# A minibinder against a Deinococcus cold-shock protein

The starting design is a 77-residue minibinder that lays its first two helices against the strands and loops of a cold-shock protein from Deinococcus.

Target sequence: MTDPQRVTAHFGEDLGGASLPGSITAMEGRGGVLRVALTPPTDGPQPSTGSECELEMHDGGRFRFVVTELLPESAEYRMKLLGKG

Starting binder: SPNEIEIINQAEETMEDIERKLEKLAKAIKKGEDKEEIERILEMLELDLYILGQLVPDPRIEELRRRVRRLKRRVRQ

Predicted complex (target, then binder):
């Protein structure tokens, strides 16, 4: 069984088009907000507040998000849903 | 796992919030309030339910999806 929390975050040119594997660790704020742990980029800048990405879900569905907060102690990001990818 | 338990608990709160929003939207449709705004909110709820359905196996999620689709039809009529 595929892990339903596993995701891949696909960022734009501001992060060199990086695709970072990760995991959803929490749902927050009564929907529309996720806390996501991401593998750090091997090269280039880390995601920051305002970075937009497409989260690719384990089944291939894609949704646009924006990073709203960095949670560095746990290597997590809080992300808000913007819409379908 | 600990993350799975936290997500299941948050899913309960999220479904309750979506139910309350759907009840408010049904009333707004009857009152003839801003149809464009109502439809936009329904589309965001539909996306929330899709993401929630990826994370938790709960039959209530499909029931909520059906309610969203029904309200979208009512708004368009």
């Amino acid at each position: 069984m595929t892990d339903p929390q596993r995701v891949t975050a696909h960022f734009g040119e501001d992060l060199g088009g990086a695709s970072l594997p990760g995991s959803i660790t929490a749902m927050e704020g009564r929907g529309g907000v996720l806390r996501v742990a991401l593998t750090p980029p091997t090269d280039g800048p880390q995601p920051s507040t305002g970075s937009e990405c497409e989260l690719e879900m384990h089944d291939g569905g894609r949704f646009r998000f924006v990073v709203t907060e960095l949670l560095p102690e746990s290597a997590e990001y809080r992300m808000k849903l913007l819409g379908k990818g | 796992s600990p993350n799975e338990i936290e997500i299941i608990n948050q899913a309960e709160e999220t479904m309750e919030d979506i139910e309350r929003k759907l009840e408010k939207l049904a009333k707004a449709i009857k009152k003839g309030e801003d149809k464009e705004e109502i439809e936009r909110i329904l589309e965001m709820l539909e996306l929330d339910l899709y993401i929630l359905g990826q994370l938790v196996p709960d039959p209530r999620i499909e029931e909520l999806r059906r309610r969203v689709r029904r309200l979208k039809r009512r708004v368009r009529q």

Helix 1 runs past target Thr25, Met27 and Arg30, while helix 2 covers target Phe63, Phe65 and Leu81 and hydrogen-bonds to target Asp59. All structures and changes in binding here are computed, not measured.

Each mutant is built on and compared with the reference, the best design so far. Residues belong to the binder unless marked as the target's.

## Mutant 1

Does Met44Asp/Leu47Gln favour binding or disfavour it?

Prediction: Disfavours it.

In the reference, Met44 rests on target Leu81, and Leu47 on target Phe63 and Gly83. Making both helix 2 residues polar may cost hydrophobic contact, but the mutant cannot be placed reliably.

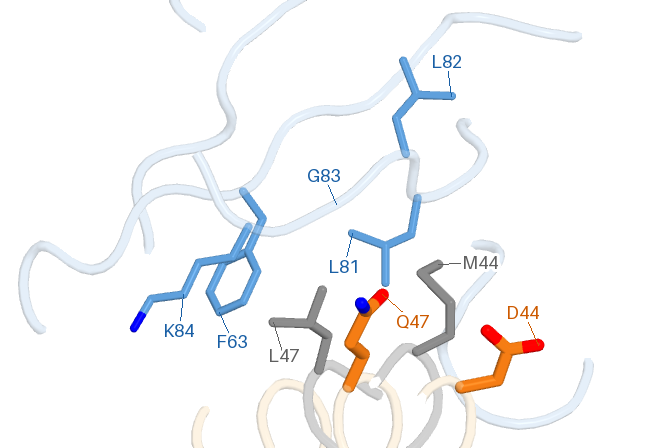
Met44Asp/Leu47Gln, with old side chains gray, new ones orange, and target residues including Phe63 and Leu81 blue. Throughout, dashed lines are the polar contacts of just the one model drawn; only those that persist from model to model count as bonds in the text.

## Mutant 2

With Gln10Tyr/Ile51Thr/Pro59Asp/Gln77Ala, would the complex be more or less stable?

Prediction: Far less stable.

Reference Gln10 touches target Met27, and Ile51 sits against target Phe63, Phe65 and Leu81; Pro59 and Gln77 have no lasting contacts. A polar threonine in that hydrophobic patch is a plausible cause, though the substitutions come together and the new arrangement is uncertain.

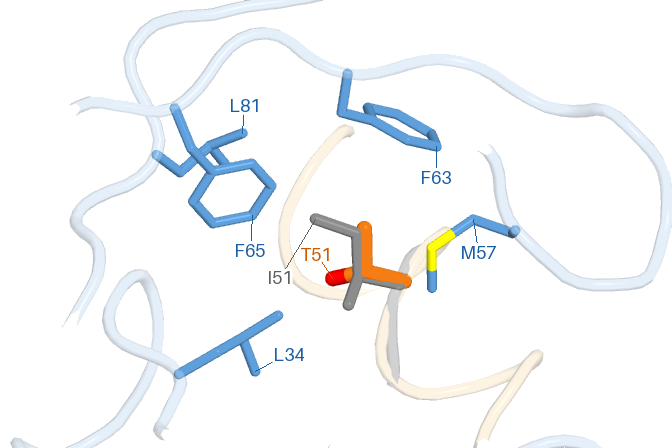
Ile51Thr, overlaid on the reference pose, near target Leu34, Met57, Phe63, Phe65 and Leu81.

## Mutant 3

Does Asn3Ser/Gln10Leu show enhanced affinity over the reference?

Prediction: No, diminished.

Asn3, just before helix 1, lies against target Thr25, and Gln10 against target Met27. The mutant has no dependable placement, so contacts cannot explain the decline.

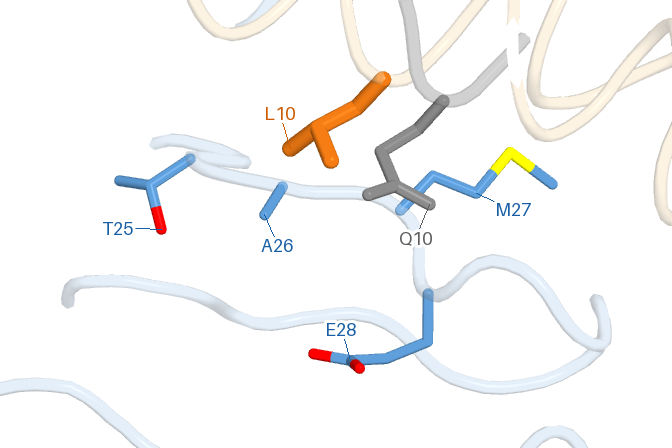
Gln10Leu beside target Thr25, Ala26, Met27 and Glu28.

## Mutant 4

Would dropping Leu47Asp/Asp48Gln from the panel mean missing a better binder?

Prediction: Yes, it binds better and becomes the reference.

Asp47 keeps leucine's contact with target Phe63 and adds a salt bridge and a backbone hydrogen bond to target Lys84. Position 48 trades a hydrogen bond to the backbone of target Gly32 for packing against target Gly31. Moving the negative charge toward the lysine may help, but neither substitution is tested alone.

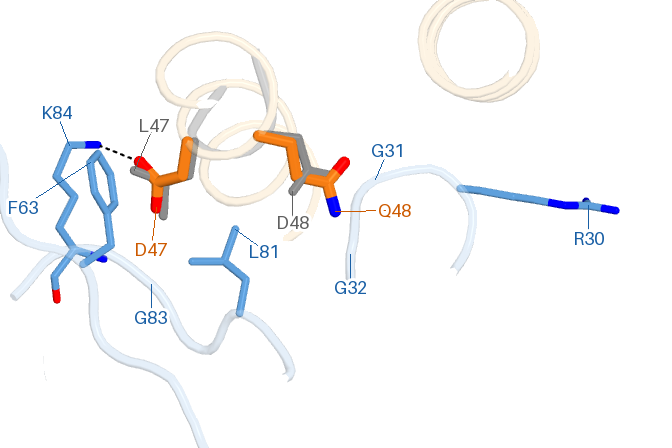
Leu47Asp/Asp48Gln among target Gly31, Gly32, Phe63 and Lys84.

## Mutant 5

How should Ile51Tyr rank against the reference in binding the target?

Prediction: Far below it.

Ile51 nestles against target Phe63, Phe65 and Leu81. Tyrosine is bulkier and ends in a polar hydroxyl, so it probably fits this hydrophobic pocket poorly. No trustworthy bound structure emerges to confirm that.

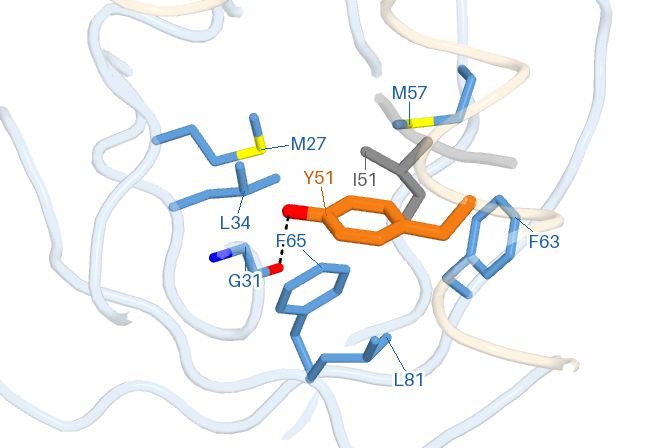
Ile51Tyr with target Met27, Leu34, Met57, Phe63, Phe65 and Leu81.

## Mutant 6

Is binding favoured or disfavoured by Glu4Pro/Thr14Val?

Prediction: Favoured, and both substitutions carry forward.

Thr14 contacts target Arg30 and Gly31, hydrogen-bonding to the glycine's backbone. Valine, similarly shaped but nonpolar, instead meets target Met27 and Gly29, and may suit the methionine better. Glu4 only grazes target Gln5 and Pro4 has no steady partner, so any benefit from proline might lie in stabilising the start of helix 1.

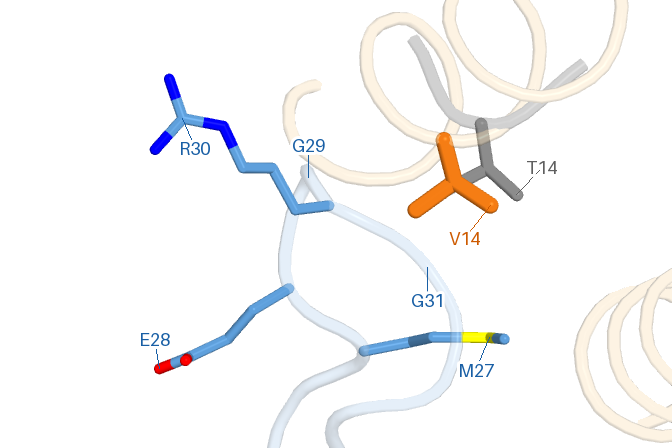
Thr14Val beside the target stretch from Met27 to Gly31.

## Mutant 7

If Gln10Leu/Val14Thr went into the binder, would the complex be more or less stable?

Prediction: Much less stable.

Leu10 packs against target Ala26 and Met27, which glutamine only brushes. Restoring Thr14, however, replaces valine's packing on target Met27 and Gly29 with faint contacts. That loss may outweigh the gain, although a cost from leucine cannot be excluded.

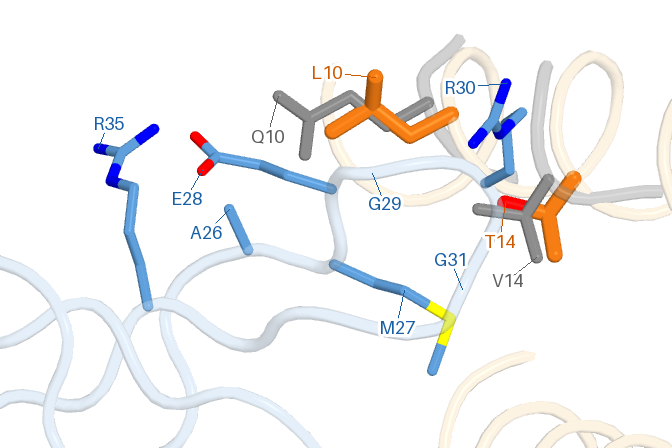
Gln10Leu/Val14Thr near target Ala26, Met27, Gly29 and Gly31.

## Mutant 8

Does Gln54Phe enhance affinity over the reference?

Prediction: Yes, and it becomes the new reference.

Gln54, on helix 2, touches target Met57 and hydrogen-bonds to target His58 and Asp59. Phenylalanine gives up those bonds but spreads across all three residues and reaches target Pro4. The broad ring seems to bury enough surface to repay the loss. Elsewhere, Glu43 gains a salt bridge to target Lys84, while Asp47 loses its hydrogen bond there.

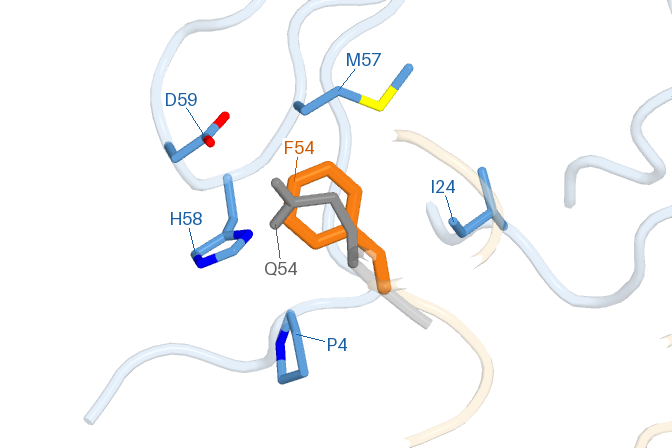
Gln54Phe with target Pro4, Ile24, Met57, His58 and Asp59.

## Mutant 9

Would leaving out Ile51Val/Leu52Asp mean overlooking a better binder?

Prediction: No, binding declines sharply.

Ile51 now reaches target Met27, Leu34, Met57, Phe63, Phe65 and Leu81; the shorter valine retains only target Leu34 and Phe63. Asp52 gains a hydrogen bond to the backbone of target Gly32, but puts a charge against target Met27, where leucine sat. An underfilled pocket and a poorly solvated charge could both contribute.

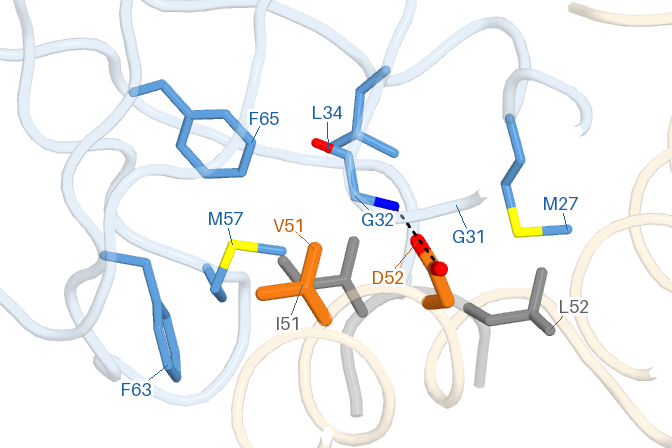
Ile51Val/Leu52Asp among target Met27, Gly32, Leu34 and Phe63.

## Mutant 10

Where does Ser1Pro/Phe54His rank against the reference in binding?

Prediction: Below it.

Position 1 only skims the target with either residue. Of phenylalanine's partners, His54 keeps just target Met57, suggesting that a smaller, more polar ring covers this site less well.

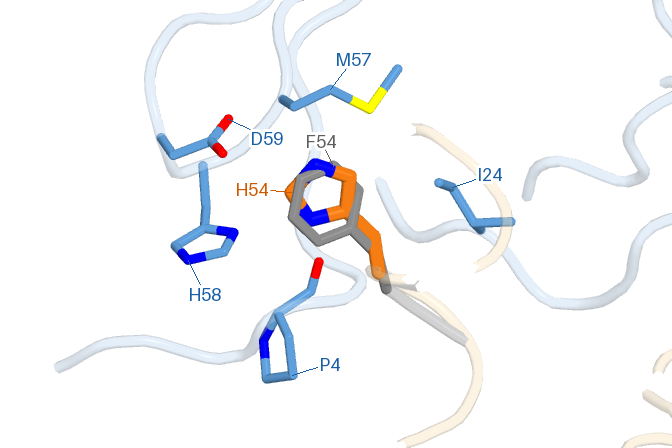
Phe54His near target Pro4, Met57, His58 and Asp59.

## Mutant 11

Does Asp47Glu/Phe54Met favour binding or disfavour it?

Prediction: Strongly disfavours it.

The longer Glu47 hydrogen-bonds to the backbone of target Lys84, but both it and Glu43 lack the reference's salt bridges to that lysine. Met54 holds target Met57 while losing target Pro4, Asp59 and His58. A flexible hydrophobic chain may be a poor stand-in for a flat ring.

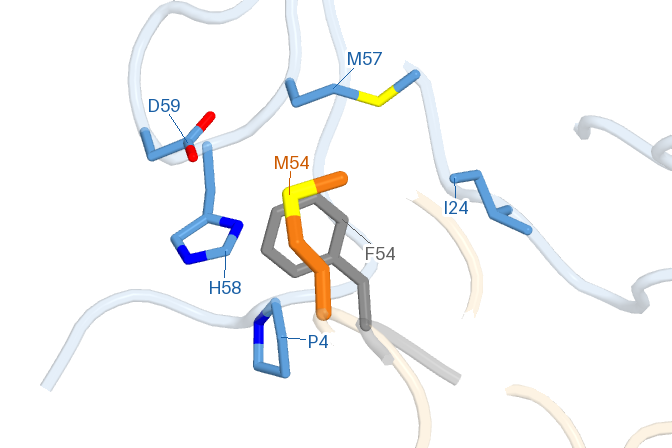
Phe54Met beside target Pro4, Met57, His58 and Asp59.

## Mutant 12

Would Val14Ile/Asp47Glu/Tyr50Asn/Phe54Met make the complex more or less stable?

Prediction: Far less stable.

Ile14 adds target Arg30 and Gly31 to valine's contact with target Met27, but helix 2 gives up several interactions. Glu47 loses the salt bridge to target Lys84, the short Asn50 lacks tyrosine's hydrogen bond to target Asp59, and Met54 misses target Pro4. Their individual costs cannot be separated.

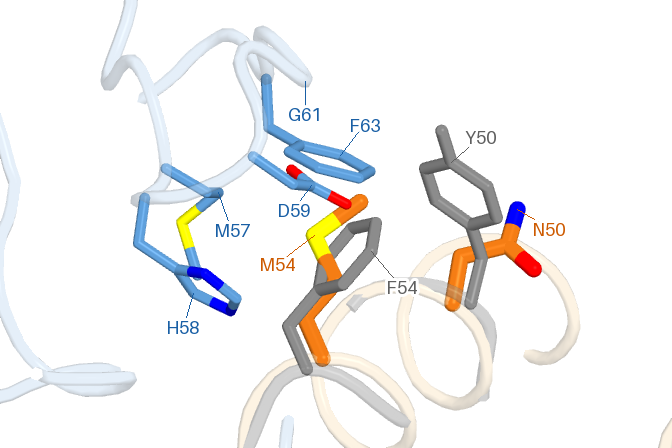
Tyr50Asn/Phe54Met, with the reference overlaid on the new pose, near target Met57, Asp59 and Phe63.

## Mutant 13

Does Asn3Ser/Gln10Leu/Arg20Glu show enhanced affinity over the reference?

Prediction: Yes, enhanced, and all three substitutions are kept.

Leu10 settles against target Glu28, which glutamine scarcely reaches. Positions 3 and 20 have no steady contacts before or after. Arg20 lies near target Arg30 in the starting design, so reversing its charge may improve the electrostatics. Asn3Ser/Gln10Leu fares worse in mutant 3, but the background also differs, so Glu20 cannot take sole credit.

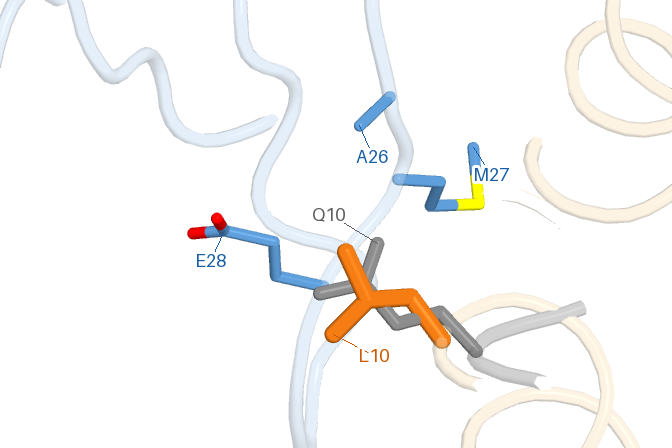
Gln10Leu with target Ala26, Met27 and Glu28.

## Mutant 14

Would skipping Ile7Val/Asp17Phe/Lys21Asp/Pro57Ser mean missing a better binder?

Prediction: Yes, it binds better and takes over as the reference.

Phe17 gives up aspartate's salt bridge to target Arg30 and lies against target Gly29 and Arg30. Asp21, replacing a lysine that hardly touches that arginine, now forms a salt bridge with it, as does Glu20. Aromatic packing with acids alongside plausibly suits the arginine, despite Lys24 coming close. Position 7 still just grazes target Thr25, and position 57 has no steady contact.

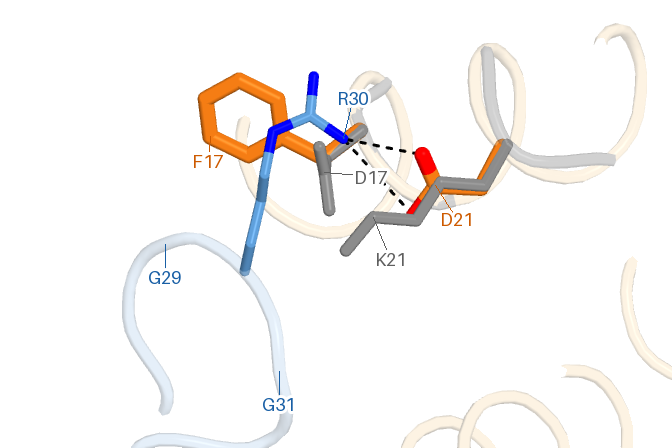
Asp17Phe/Lys21Asp beside target Gly29, Arg30 and Gly31.

## Mutant 15

How should Asp47Ser rank against the reference in binding?

Prediction: About level, so the reference stays.

Serine keeps the contact with target Phe63 but loses the packing and salt bridge with target Lys84. That bridge appears dispensable here, perhaps because water competes well for both charges. This cautions against crediting mutant 4 to the bridge alone.

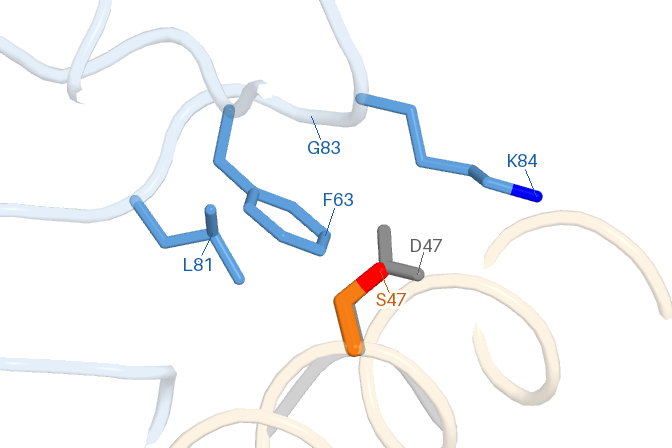
Asp47Ser near target Phe63, Leu81, Gly83 and Lys84.

## Mutant 16

Does Phe17Trp/Leu52Asp/Phe54Ile favour binding or disfavour it?

Prediction: Disfavours it heavily.

Trp17 preserves the contacts with target Gly29 and Arg30. Asp52 again sets a charge against target Met27 in place of leucine, and Ile54 keeps target Met57 and His58 but loses target Pro4 and Asp59. The helix 2 substitutions are the likelier causes.

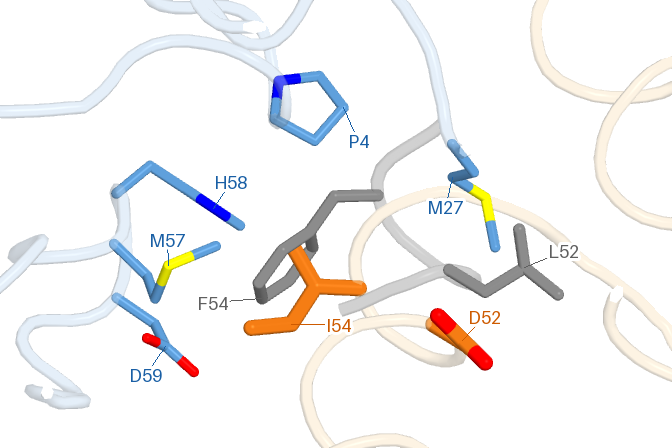
Leu52Asp/Phe54Ile with target Pro4, Met27, Met57, His58 and Asp59.

## The final design

Mutant 14 is the best overall, with predicted binding far better than the start. It accumulates the substitutions of mutants 4, 6, 8, 13 and 14.

Final binder: SPSPIEVINLAEEVMEFIEEDLEKLAKAIKKGEDKEEIERILEMLEDQLYILGFLVSDPRIEELRRRVRRLKRRVRQ

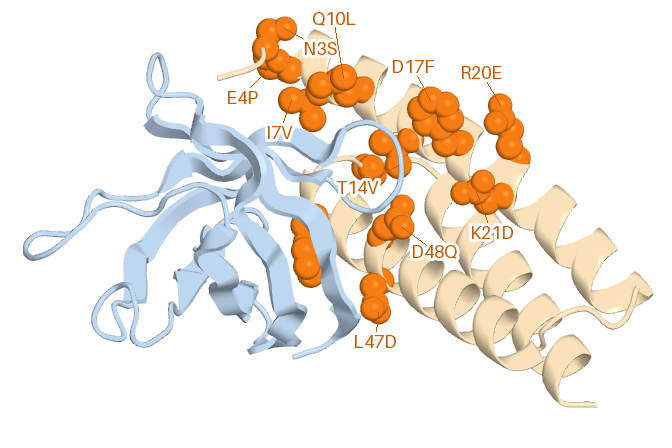
The whole final complex, with the target pale blue, the binder pale orange, and side chains that differ from the start as orange spheres.

## What this target wants

The predictions favour a hydrophobic centre on helix 2. Ile51 fills the pocket formed by target Met27, Leu34, Met57, Phe63 and Phe65, while Phe54 spans target Pro4 and Met57 to Asp59. Single substitutions support both choices. Around them, Leu52 and Leu55 cover target Met27, and Tyr50 hydrogen-bonds to target Asp59. Position 47 accepts a small polar residue, either aspartate or serine.

On helix 1, where the evidence comes from combined substitutions, the predictions favour nonpolar Val14 against target Met27, with aromatic Phe17 and acidic Glu20 and Asp21 around target Arg30. Leucine at position 10 appears in both gains and losses.

The clearest thing to avoid is tyrosine at position 51. The predictions also lean against threonine or valine there, aspartate at 52, glutamate at 47, and histidine, methionine or isoleucine in place of Phe54, though each of these appears only alongside other substitutions.